Swapping residues in an antibody Fv against XisI

The starting design was an antibody Fv whose model sat mainly on loops and a short helix of XisI, a protein from Bacteroidota. Structures and binding outcomes here are all predictions, none checked by experiment.

Target: METVTEKTSRHQRIIVDYLKERSAIKHANLPDCENMLVADTENHHYQLLTTGWAPDRFIHSITFHLDIAPDGKIWIRANWTDTDIAQKLVERGVAKSDIVLGFYPDYMREESEYAVC

Starting design: VH: EVQLQQSGAELVRPGASVKLSCTTSGFGTLNLIIHWVKQRPEQGLEWIGRLPMLYNIVKYDPKFQGKATITVDTSSNTAYLHLSSLTSEDTAVYYCDGVNHSGTVSYWGPGTSVTVSS VL: DIVMTQSPSSLTVTTGEKVTMTCKSSQSLYSSKTGRNLLTWYQQKPGQSPKLLIYWASNRYSGVPDRFTGSGSGTDFTLSISGVQAEDLAVYYCQNLYSSINTFGAGTKLELK

Binder residues are marked HC (heavy chain) or LC (light chain), numbered sequentially along each chain; unmarked residues are the target's. HC L30, HC N31 and HC L54 lay along the N79 to D84 stretch. HC I33, HC P52, HC Y55 and HC I57 gathered around Y104, while HC R50 formed a salt bridge with E111. LC K33 paired with D106, and LC S99 and LC S100 met Y107. Each candidate was built on the baseline, the best design so far.

The first candidate, LC L97T/Y98G, replaced two residues that only grazed Y107. Carrying these swaps, the binder was predicted to interact more strongly than the start, and it became the baseline. Both new residues still only brushed Y107, and HC H101 lost its hydrogen bond to the F103 backbone, so the contacts don't explain the gain.

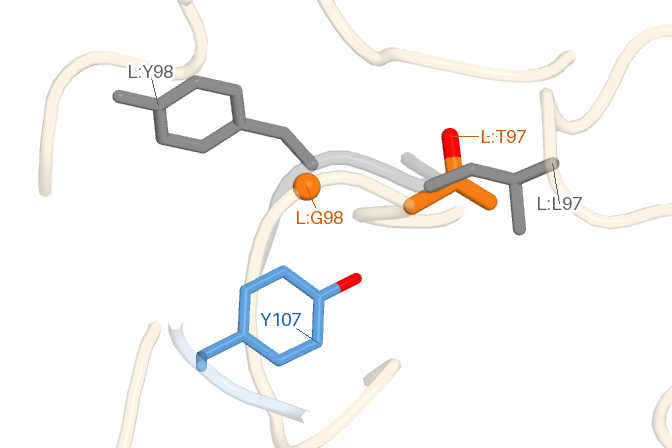
LC L97T/Y98G beside Y107, with old side chains gray, new ones orange and target residues blue. Throughout, dashed lines are the polar contacts of just the one model drawn; the text goes by what most predictions agree on, which may be fewer bonds.

HC L54I/LC S99I changed a leucine lightly touching N79 and T81 through D84, and a serine whose backbone hydrogen-bonded to Y107. One would expect this variant to bind far more weakly than the baseline. It had no reliable modelled placement. Isoleucine branches close to the backbone and may have fitted either site poorly.

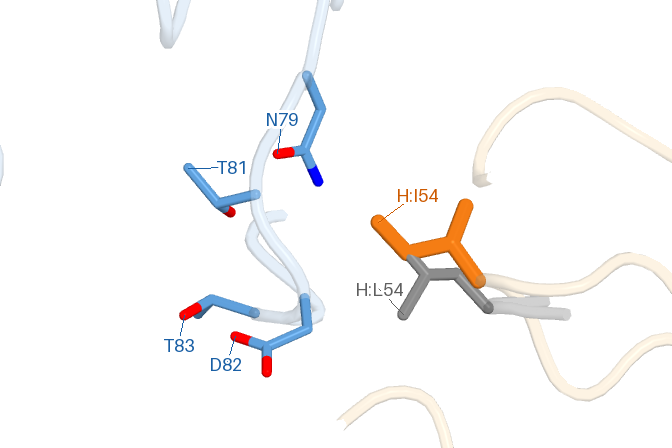
HC L54I with N79, T81, D82 and T83.

HC L54N/I57F swapped the same leucine and an isoleucine resting against Y104, M108, E111 and S112. Under these swaps, predicted affinity fell steeply. The docking was again uncertain, though making one aliphatic side chain polar and another bulkier could have spoiled the fit.

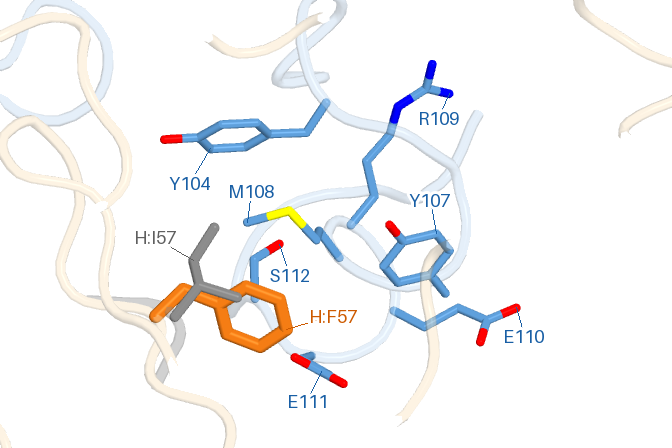
HC I57F laid onto the earlier design's pose, near Y104, M108, E111 and S112.

HC K59E/LC S99T replaced a lysine salt-bridged to E111 and the serine bonded to Y107. As far as modelled binding went, this was highly detrimental. LC T99 kept the backbone bond and HC Y55 gained a hydrogen bond to D84, but HC E59 put negative charge beside E111, and the HC R50 salt bridge disappeared. Repulsion is the likeliest explanation.

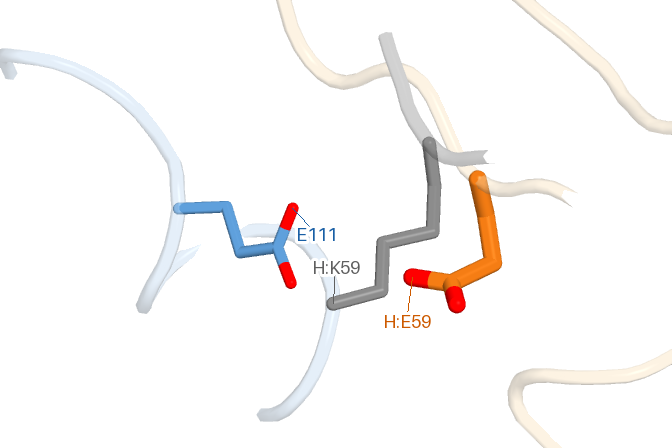
HC K59E beside E111.

HC R50S/LC T97I exchanged the arginine that lay on M108 and paired with E111, plus a threonine skimming Y107. Edited this way, the binder was expected to bind much less strongly. No trustworthy pose emerged. Serine has neither arginine's reach nor its charge, which may have left E111 short of a partner.

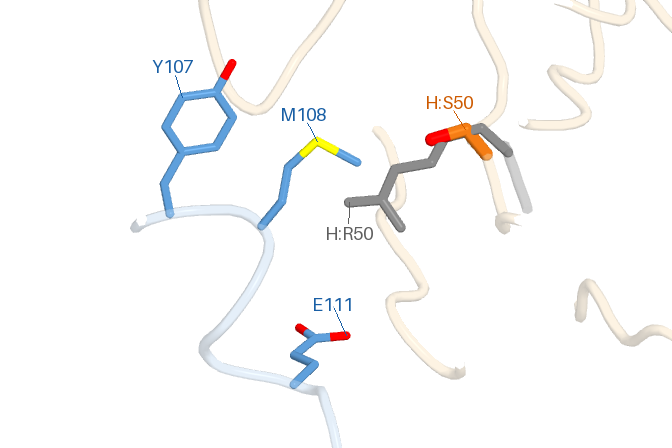
HC R50S with Y107, M108 and E111.

LC G98W/S100Y put aromatics in place of a glycine grazing Y107 and a serine leaning on it. The computed verdict was destabilizing for binding. Their contacts with Y107 stayed much the same. HC Y55 gained contacts with D84 and Y114, but HC R50 lost its salt bridge, suggesting that the added bulk shifted the interface.

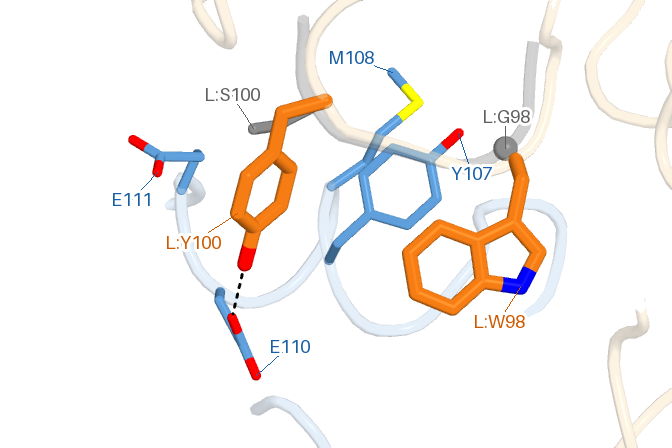
LC G98W/S100Y with Y107, M108, E110 and E111.

HC I57F/LC T97W revisited the isoleucine by Y104, M108, E111 and S112 and the threonine near Y107. With this pair, the predicted interaction was weaker than the baseline's. HC F57 kept those neighbors and reached L101, LC W97 made a backbone hydrogen bond to Y107, and LC K33 pressed against D106. The extra contacts leave the loss unexplained.

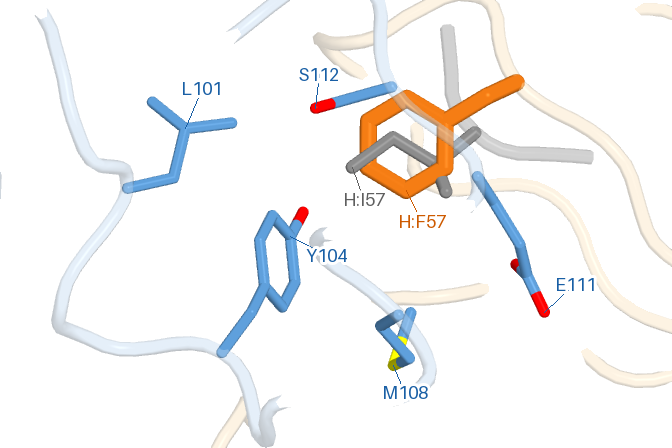
HC I57F among L101, Y104, M108, E111 and S112.

HC F27S/LC S99M altered a phenylalanine with no lasting target contact and the serine bonded to Y107. One would expect about the same grip, and the baseline was kept. HC S27 made no steady contact either. LC M99 gave up the backbone bond, while LC S100 gained a hydrogen bond to E111, perhaps an even trade.

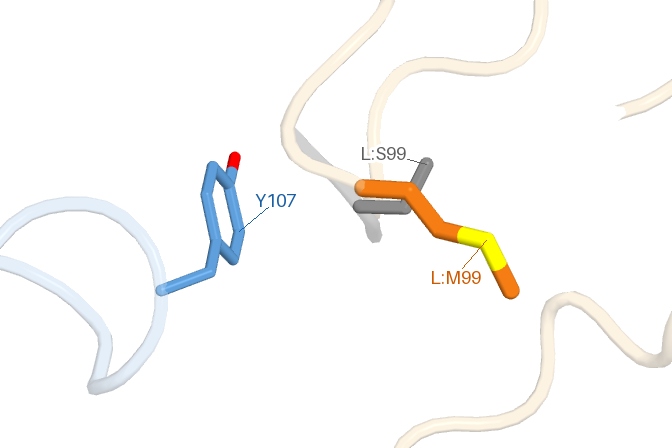
LC S99M beside Y107.

HC L30R/R50Q replaced a leucine against D82 and the arginine at M108 and E111. Predicted affinity dropped sharply, and the complex could not be placed with confidence. Glutamine can hydrogen-bond but cannot form a salt bridge, a plausible cost that the arginine added elsewhere did not cover.

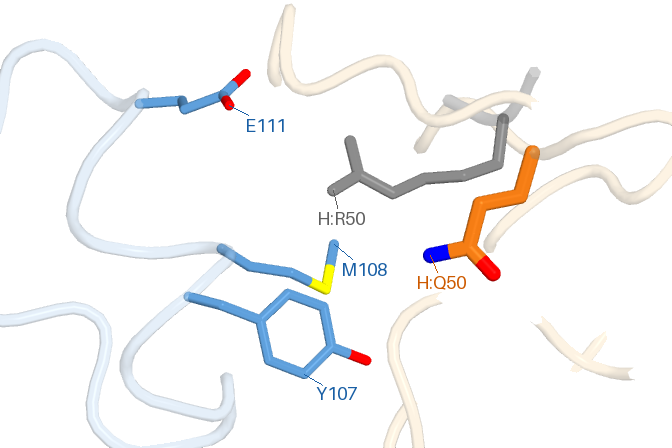
HC R50Q with Y107, M108 and E111.

HC R50W/Y55M changed that arginine and a tyrosine that hydrogen-bonded to N79 and lay against D84, L101, F103 and Y104. For predicted binding, the pair was detrimental. HC W50 covered Y107, M108 and E111 without a salt bridge. HC M55 touched L101, Y104 and Y114 but lost N79, D84 and F103. Nonpolar contact apparently could not replace the polar links.

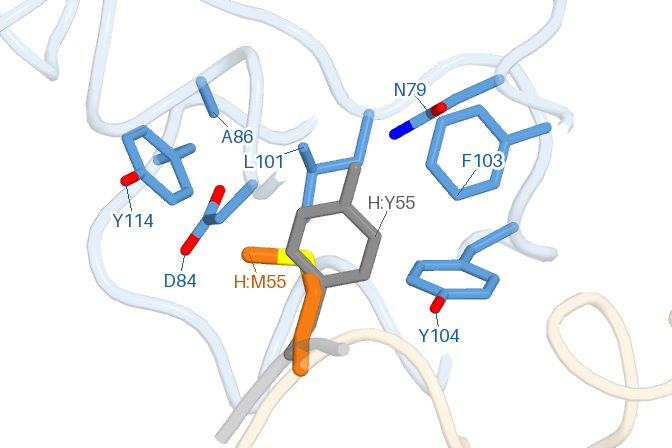
HC Y55M with N79, D84, L101, F103, Y104 and Y114.

HC L30K/P52A swapped the leucine on D82 and a proline touching Y104 and M108. So edited, the binder was predicted to bind much more strongly, and it became the baseline. HC K30 rested on D82 without a salt bridge, HC A52 kept only Y104, and HC R50 and HC I57 also left M108. Removing the rigid proline may have let the loop settle better, but neither swap was tried alone.

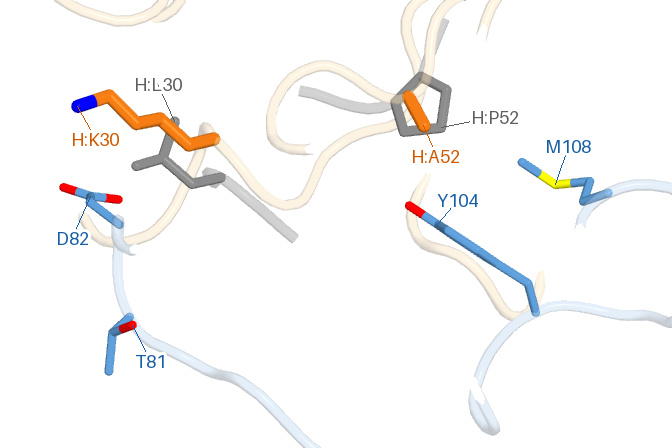
HC L30K/P52A with T81, D82, Y104 and M108.

HC K59V/LC S100Y replaced the lysine, now lying against E111, and the serine on Y107. The computed verdict was strongly destabilizing, with no dependable pose. Losing positive charge near E111 and crowding Y107 are both plausible causes.

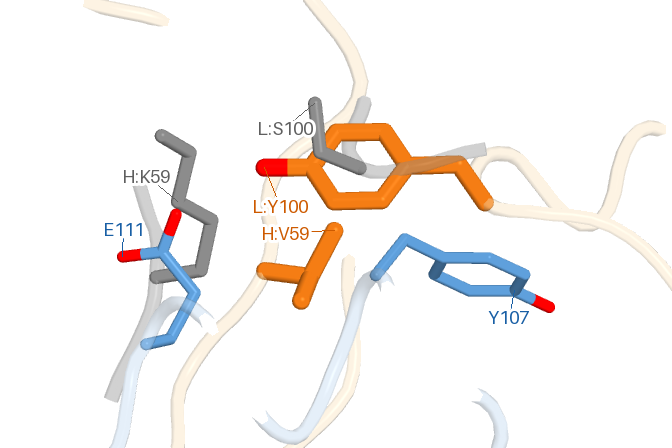
HC K59V/LC S100Y with Y107 and E111.

HC N31H/L54N changed an asparagine hydrogen-bonded to the N79 and T81 backbone, and the leucine, now seated on D82, T83 and D84. Carrying these, the binder had a far weaker modelled interaction. HC H31 kept both bonds and added packing against N79 and W80, while HC N54 only skimmed the loop. That looser seating may account for the loss.

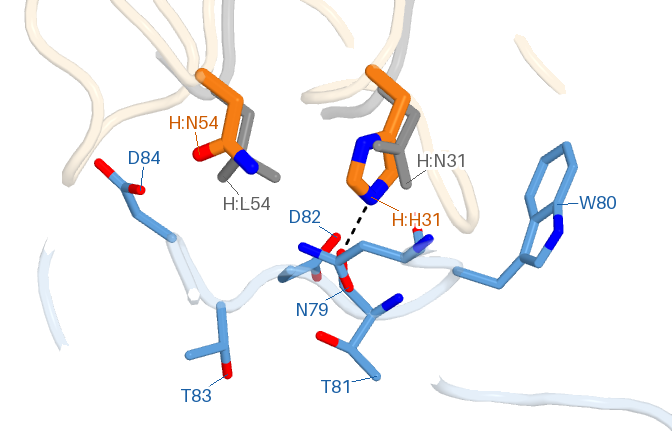
HC N31H/L54N along N79 through D84.

HC N31Y/R50V replaced the same asparagine and the arginine, now against Y107 and still paired with E111. One would expect much weaker binding here. HC Y31 touched W80 without the backbone bonds, HC V50 touched only M108, and HC L54 lost its packing on the loop. New salt bridges from HC K30 to D82 and HC K59 to E111 apparently could not compensate.

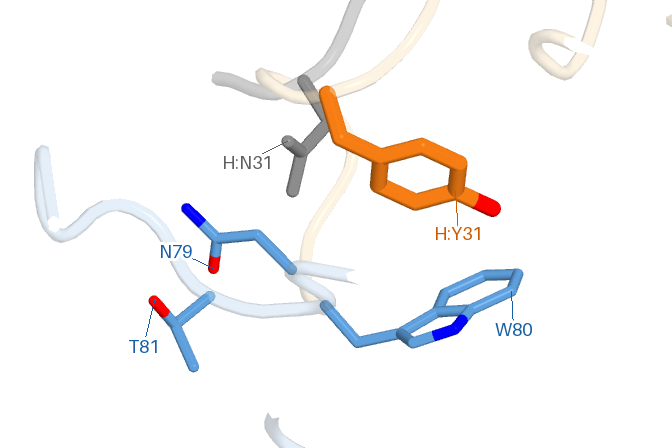
HC N31Y with N79, W80 and T81.

HC K30L/LC L38E restored leucine in place of the lysine on D82 and changed a leucine with no steady target contact. Predicted affinity went up, making this the baseline. HC L30 rested on D82 as the lysine had, and LC E38 made no stable target contact, so the contacts offer no clear reason. The lysine was evidently dispensable in this setting.

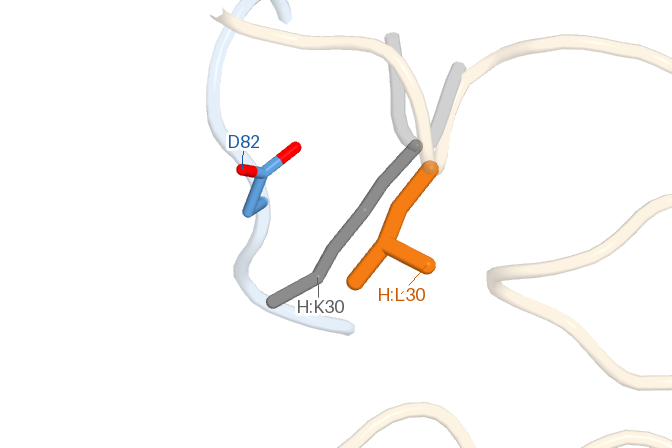
HC K30L beside D82.

HC I57M/K59D swapped the isoleucine against Y104, E111 and S112 and the lysine on E111. For modelled binding, this was very detrimental. HC M57 gained L101 and M108 but left E111, and the LC S99 backbone bond to Y107 returned. HC D59 faced E111 with like charge and the HC R50 salt bridge broke, as with glutamate earlier, again suggesting repulsion.

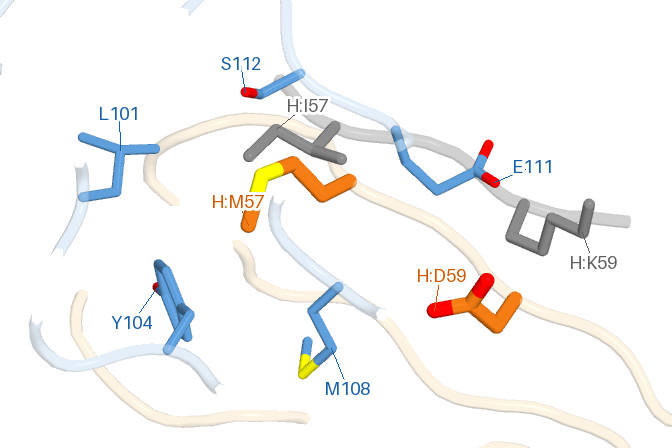
HC I57M/K59D with L101, Y104, M108, E111 and S112.

The best design overall carried HC P52A and LC L38E/L97T/Y98G. It had a confidently modelled interface and was predicted to bind far better than the start.

Final design: VH: EVQLQQSGAELVRPGASVKLSCTTSGFGTLNLIIHWVKQRPEQGLEWIGRLAMLYNIVKYDPKFQGKATITVDTSSNTAYLHLSSLTSEDTAVYYCDGVNHSGTVSYWGPGTSVTVSS VL: DIVMTQSPSSLTVTTGEKVTMTCKSSQSLYSSKTGRNELTWYQQKPGQSPKLLIYWASNRYSGVPDRFTGSGSGTDFTLSISGVQAEDLAVYYCQNTGSSINTFGAGTKLELK

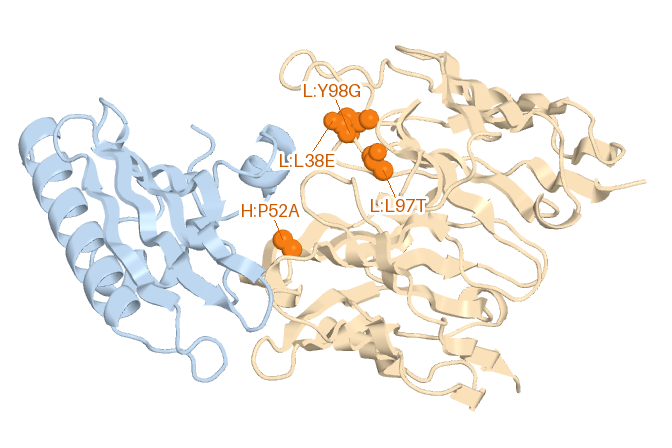
The final complex, target pale blue and binder pale orange, with side chains that differ from the start as orange spheres.

Since swaps came in pairs, preferences at single positions are inferences. The predictions most consistently favor positive charge facing E111, from HC R50 and HC K59. Every candidate replacing either fared worse, and acids at HC 59 came with loss of the HC R50 salt bridge.

Around Y104, they favor a small HC A52, an aliphatic HC I57 and HC Y55, whose ring packs while it also hydrogen-bonds to N79. Along the N79 to D84 stretch, they favor leucines at HC 30 and HC 54, with HC N31 bonding to the target's backbone. HC H101 at the F103 backbone, HC I33 on M108 and LC K33 at D106 complete the interface, though none was varied.

Near Y107, the predictions favor small side chains at LC 97, LC 98 and LC 100, while LC 99 tolerated methionine. They argue against adding aromatics near Y107, putting acids beside E111, or enlarging side chains merely to touch more of the target.